# Antibody Fv designs against an anti-sigma factor antagonist

Target, an anti-sigma factor antagonist from Nitrospirales: MLAVREHSQHNTKILDLSGCFDANSKLGLEVAILGAKEMGCQHIILNFSDISWIDSLGLGQLFLWYHKMRPHHVHLSIVSPQPTVKDLLESTHLSEIVPIYQSENEALEAHLQSPSS

Starting Fv, numbered sequentially along each chain: VH: EVQLQESGPSLVKPSQTLSLTCSVTGDSITRSDYSWIRKFPGNKLEYMGYINFIGKAYYHPSLKSRISITRDTSKNQYYLQLNSVTTEDTATYYCASMSGAVWGAGTTVTVSS VL: DIVLTQSPATLSVTPGDSVSLSCRASQSVKTNLHWYQQKSHESPRLLIKYASQLESGIPSRFSGSGSGTDFTLSINSVETEDFGMYFCQQIRYFPFTFGGGTKLEIK

All structures and binding changes here are computed predictions, not experimental observations.

## Round 1: VL Y to V at position 50 and I to L at position 91

Predicted affinity is about unchanged, so the starting design remains the parent sequence. In CDR-L2, the small V50 gives up the tyrosine's packing on target G19. In CDR-L3, L91 keeps the backbone hydrogen bond to target S52 and adds packing on W53, while VL N32 also bonds to S52. Gains and losses may cancel.

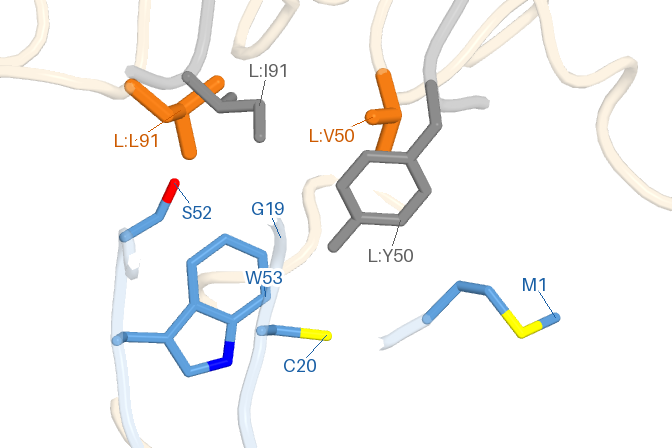
VL V50 and L91 near target G19, S52 and W53, with old side chains gray, new ones orange and target residues blue. Each close-up shows one of several predicted models, with close polar atoms joined by dashes; the description keeps to bonds found in a majority of the models.

## Round 2: VH K to Y at position 56, VL Y to L at position 50

This pair is predicted to bind more weakly and is dropped. VH K56, in CDR-H2, forms a salt bridge with D87 on a target helix, whereas the tyrosine packs on S91 instead. VL L50 still covers target G19, making the loss of D87 the likelier cause.

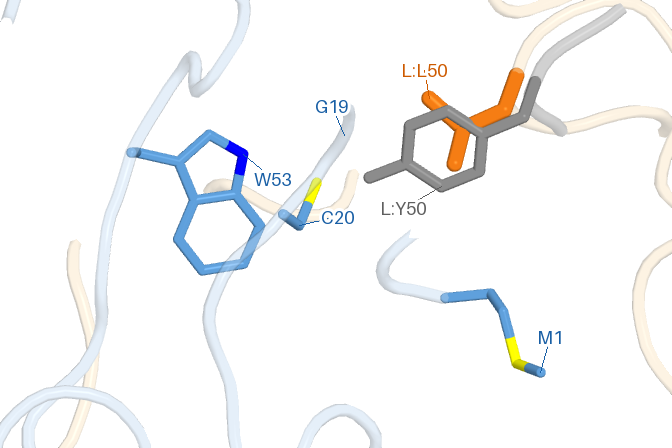
VL L50 replacing Y, with target M1, G19, C20 and W53.

## Round 3: VH R to T at position 31 and S to N at position 32

The variant is inferior by the score and is set aside. These CDR-H1 positions behave as before: 31 bonds to target S56 through the backbone, and 32 only grazes D55. The contacts do not explain the decline.

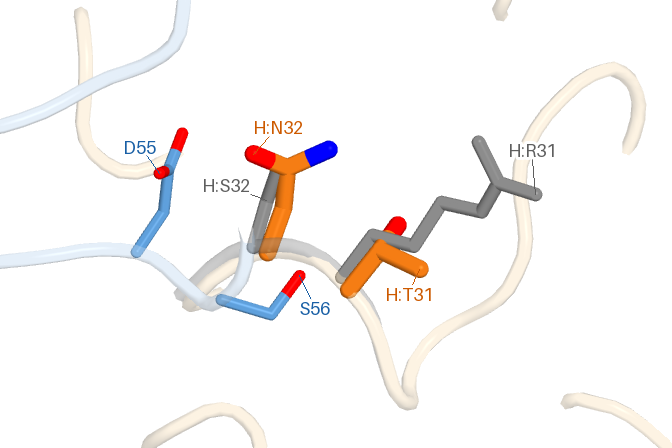
VH T31 and N32 replacing R and S, beside target D55 and S56.

## Round 4: VH Y to L at position 58, VL F to N at position 96

Predicted affinity is far lower, and the parent sequence stays. VH Y58 packs on target T84 and hydrogen-bonds to D87, while VL F96 brushes S52. With both rings removed, the model finds no reliable binding arrangement, and neither replacement can be blamed alone.

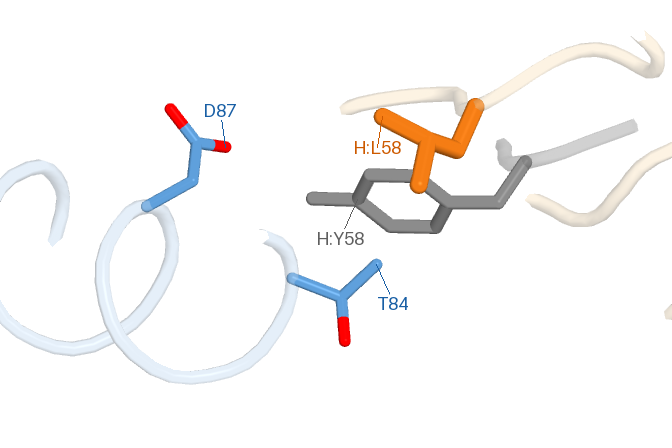
VH L58 replacing Y, with target T84 and D87.

## Round 5: VH Y to L at position 50, VL Y to F at position 50

The score is about level, leaving the parent sequence in place. VH position 50 loses only a faint touch on target T84, which VL F94 now packs against. VL F50 spreads from target G19 onto C20 and W53, without a net predicted benefit.

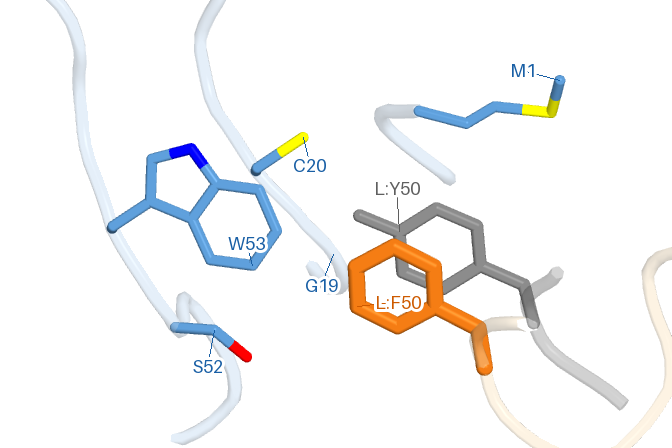
VL F50 replacing Y, near target G19, C20 and W53.

## Round 6: VH D to K at position 33 and Y to K at position 58

The two lysines are computed to be strongly unfavorable and are discarded. The Fv docks differently: position 33, formerly near target W53 and I54, now bonds to S49 and forms a salt bridge with D50. VH K58 holds no stable contact. The new charge pair apparently cannot compensate for leaving the original arrangement.

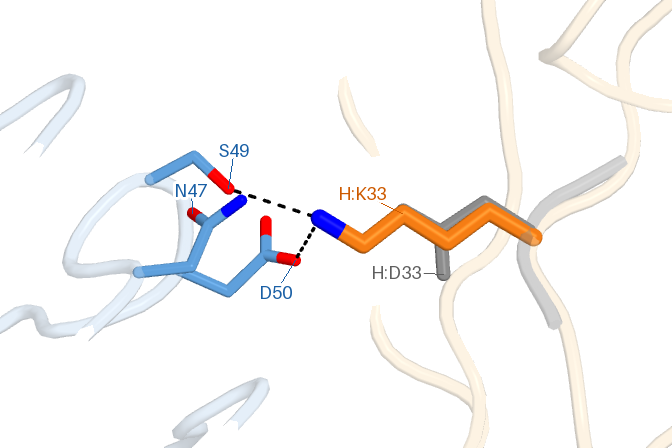
VH K33 replacing D, near target N47, S49 and D50, with the old binder laid onto the new pose.

## Round 7: VH Y to F at position 58, VL Y to D at position 93

This variant is predicted to bind much more weakly and is not kept. Lacking a hydroxyl, VH F58 packs on target T84 and D87 without the hydrogen bond. VL D93 largely loses the tyrosine's packing on target Q82, and its negative charge may suit this acid-bearing surface poorly. Added packing by VL I91 and F94 does not compensate.

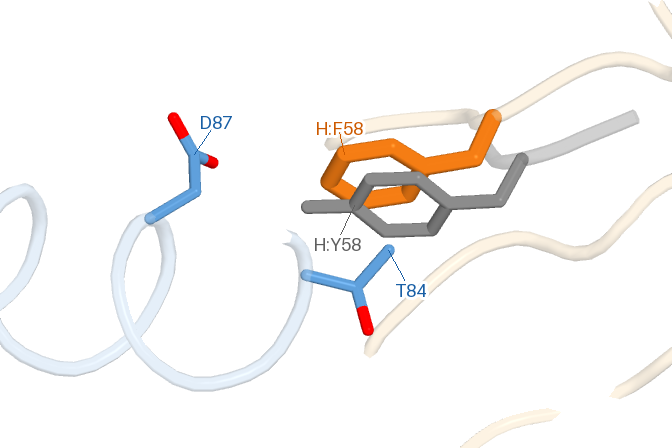
VH F58 replacing Y, beside target T84 and D87.

## Round 8: VL Y to H at position 50 and R to Y at position 92

Predicted binding hardly moves, so the parent sequence stands. VL H50 packs on target C20 instead of G19. VL Y92 trades a salt bridge with target D50 for a hydrogen bond and packing, retaining the backbone bond to Q82. A neutral donor seems adequate here.

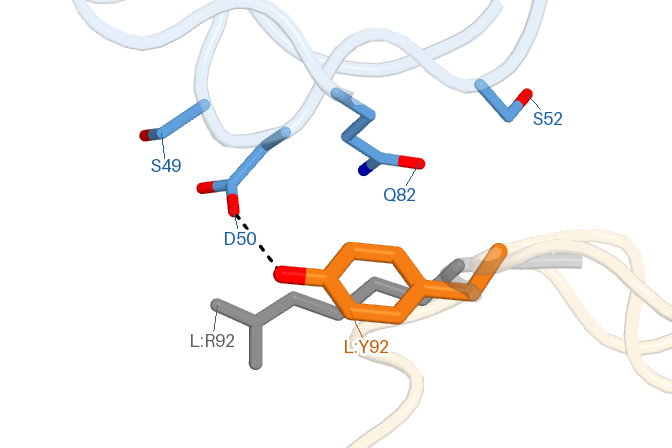
VL Y92 replacing R, with target S49, D50, S52 and Q82.

## Round 9: VH Y to S at position 50 and F to V at position 53

The result is far inferior by the score and is dropped. VH F53, in CDR-H2, lies across target I54, D55, S56, L59 and L88, but valine reaches only D55 and L88. VH S50 loses just a marginal contact with T84, so the uncovered, largely hydrophobic patch probably matters more.

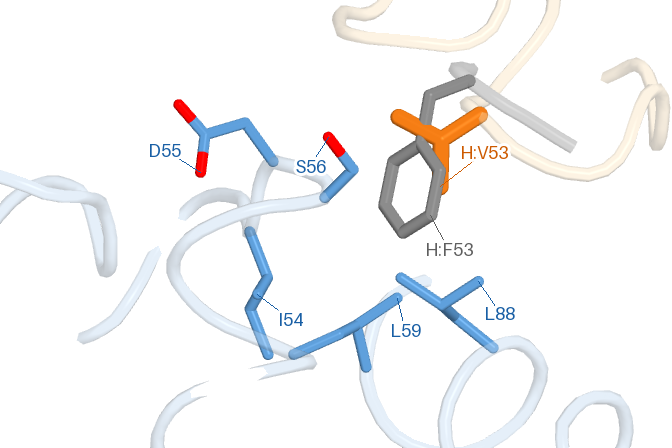
VH V53 replacing F, against target I54, D55, S56, L59 and L88.

## Round 10: VH S to N at position 32 and K to P at position 56

Predicted affinity is much lower, and neither replacement is retained. No dependable complex emerges. Proline cannot reproduce the lysine's salt bridge to target D87 and may distort CDR-H2, though N32 could also contribute.

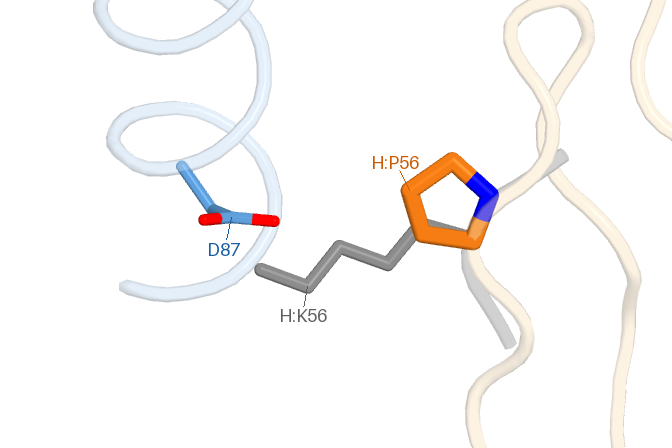
VH P56 replacing K, with target D87.

## Round 11: VH K to H at position 56, VL N to L at position 32

This design is predicted to bind more tightly and becomes the parent sequence. VH H56 engages target D87 through a hydrogen bond in place of the salt bridge. In CDR-L1, L32 packs on target G19, which the asparagine only skimmed, and VL I91 and F96 gain packing on W53. Closer nonpolar contact with D87 still partnered is a plausible explanation.

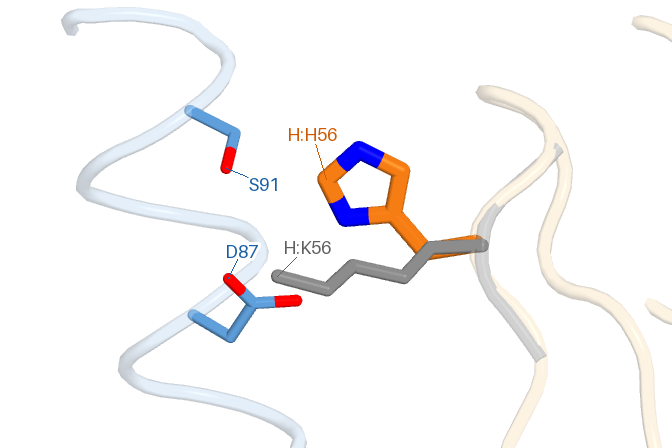
VH H56 replacing K, near target D87 and S91.

## Round 12: VH F to S at position 53, VL F to L at position 96

The pair is computed to be highly unfavorable and is rejected. It removes the ring covering target L59 and L88 and the ring lying on S52 and W53, and the model cannot place the Fv with confidence. As in round 9, shrinking VH F53 accompanies a large loss.

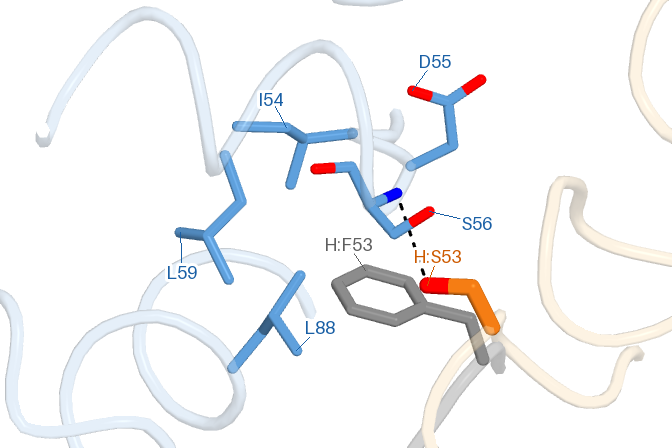
VH S53 replacing F, with target I54, D55, S56, L59 and L88.

## Round 13: VH N to A at position 52, VL I to V at position 91

Predicted affinity is lower, so the round 11 design remains. VH A52 packs on target L88, which the asparagine scarcely reached, but VH F53 loses that contact. The shorter VL V91 keeps its backbone bond to target S52 yet no longer packs on W53. Either packing loss could be responsible.

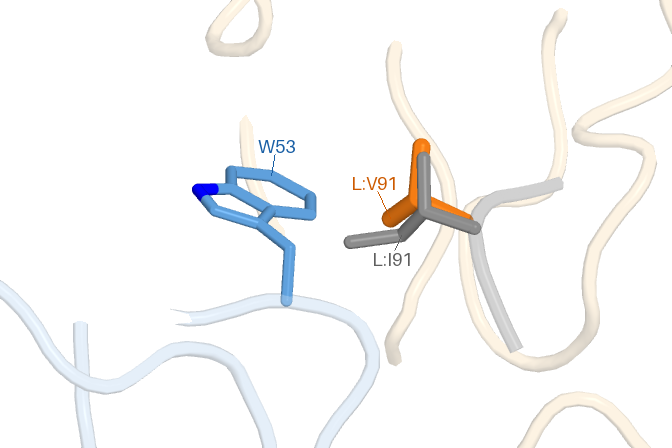
VL V91 replacing I, beside target W53.

## Round 14: VH Y to H at position 58, VL Y to K at position 93

Superior by the score, this variant becomes the parent sequence. VH H58 packs on target T84 and D87 without the tyrosine's hydrogen bond, so that bond appears dispensable here. VL K93 leaves target Q82 and bonds to the S49 backbone, while VL F94 gains a backbone bond to Q82 and packing on T84. The contrast with round 7 may reflect charge at VL 93 or ring polarity at VH 58.

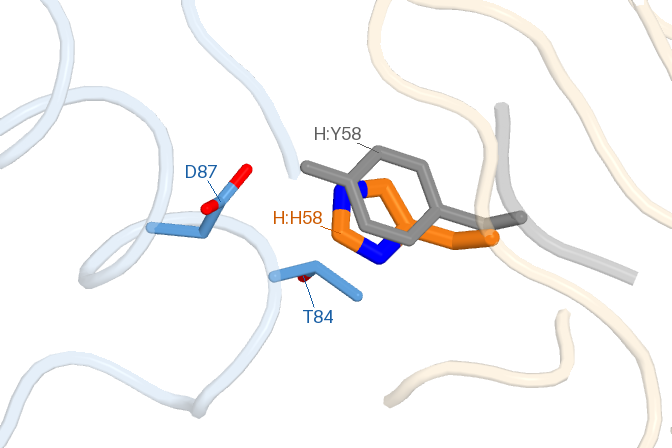
VH H58 replacing Y, beside target T84 and D87.

## Round 15: VH D to N at position 33, VL F to H at position 96

Predicted affinity is higher, and both replacements enter the parent sequence. Unlike the aspartate, VH N33 can donate a hydrogen bond, and it bonds to the backbone of target I54. VL H96 exchanges packing on target S52 and W53 for a hydrogen bond to S52. VH S99 picks up W53 as VL I91 releases it, and VL L32 gains packing on D50. This target loop seems to reward well-placed polar partners.

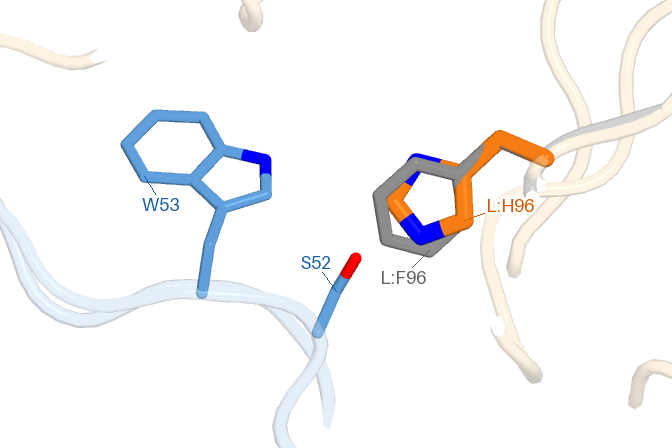
VL H96 replacing F, near target S52 and W53.

## Round 16: VL K to F at position 30 and F to R at position 94

The variant is predicted to bind far more weakly and is dropped. In CDR-L1, F30 packs on target S18 and D50 but cannot form the lysine's salt bridge to D50. VL R94 still packs on T84. The VH H58 contact with D87 and the VL H96 bond to S52 also vanish, suggesting wider disruption.

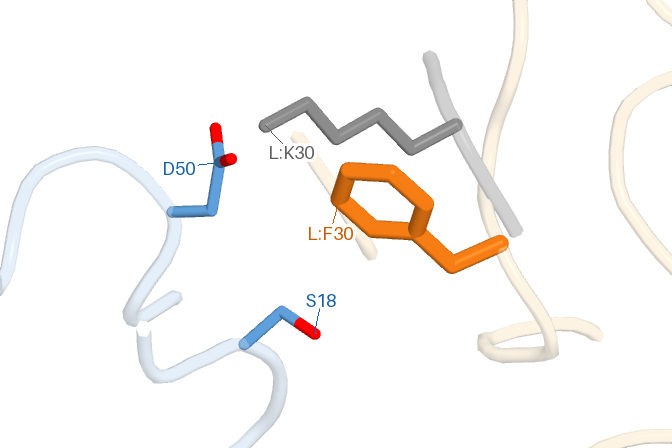
VL F30 replacing K, with target S18 and D50.

## Round 17: VH F to A at position 53, VL F to M at position 94

These replacements are computed to be very unfavorable and are not adopted. VH A53 merely grazes target S56, leaving the hydrophobic patch bare, and VL M94 nearly loses T84. VH R31 loses a bond to S56 and VL H96 its bond to S52. New contacts from VH T30 and H56 evidently fall short.

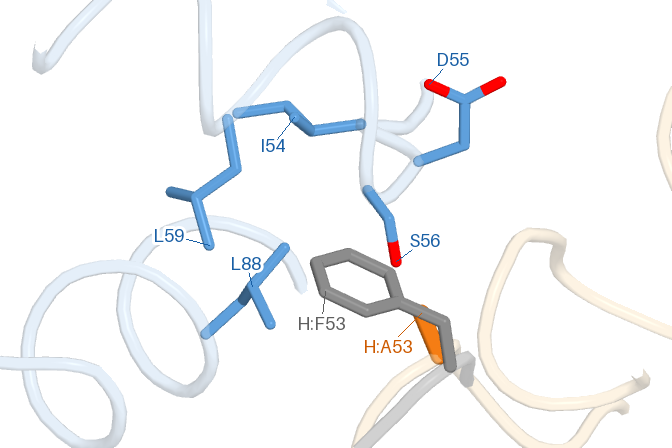
VH A53 replacing F, facing target I54, D55, S56, L59 and L88.

## Round 18: VH N to D at position 33 and H to L at position 56

Predicted affinity is lower, and the parent sequence is retained. Restoring VH D33 removes the bond to the target I54 backbone, and VH L56 packs on D87 without bonding to it. VL H96 also loses its bond to S52. Renewed VL packing on W53 seems a poor substitute for these polar contacts.

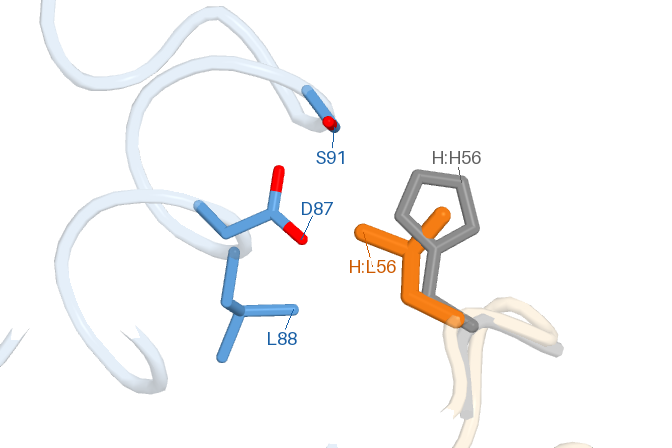
VH L56 replacing H, near target D87, L88 and S91.

## The final design

The best design comes from round 15 and carries VH N33, H56 and H58 with VL L32, K93 and H96. It is far superior to the start by the score, with a confidently modelled interface.

Final sequence: VH: EVQLQESGPSLVKPSQTLSLTCSVTGDSITRSNYSWIRKFPGNKLEYMGYINFIGHAHYHPSLKSRISITRDTSKNQYYLQLNSVTTEDTATYYCASMSGAVWGAGTTVTVSS VL: DIVLTQSPATLSVTPGDSVSLSCRASQSVKTLLHWYQQKSHESPRLLIKYASQLESGIPSRFSGSGSGTDFTLSINSVETEDFGMYFCQQIRKFPHTFGGGTKLEIK

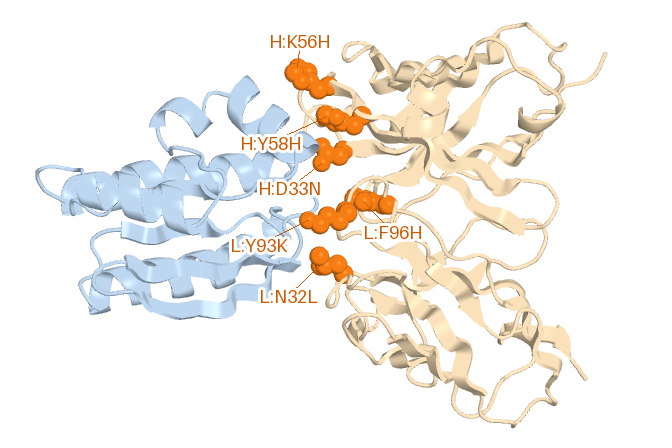
The final complex, with the target pale blue, the binder pale orange and side chains that differ from the start as orange spheres.

## What this target wants

The predictions favor a large aromatic residue at VH 53 over target I54, L59 and L88, with VH I54 packing alongside on L88 and T92. They favor polar partners for the target's acids: histidine at VH 56 for D87, and lysine at VL 30 plus arginine or tyrosine at VL 92 for D50. Around target S52 to I54, the preferred set is VH N33, VL H96 and nonpolar VL L32 and I91. VH H58 and VL F94 cover target T84, while VL 50 tolerates several side chains.

The predictions disfavor small residues at VH 53, side chains that cannot bond to D87 at VH 56, lysine at VH 33, leucine or lysine at VH 58, and aspartate at VL 93. Every replacement was tested in a pair, so these single-position preferences remain inferences.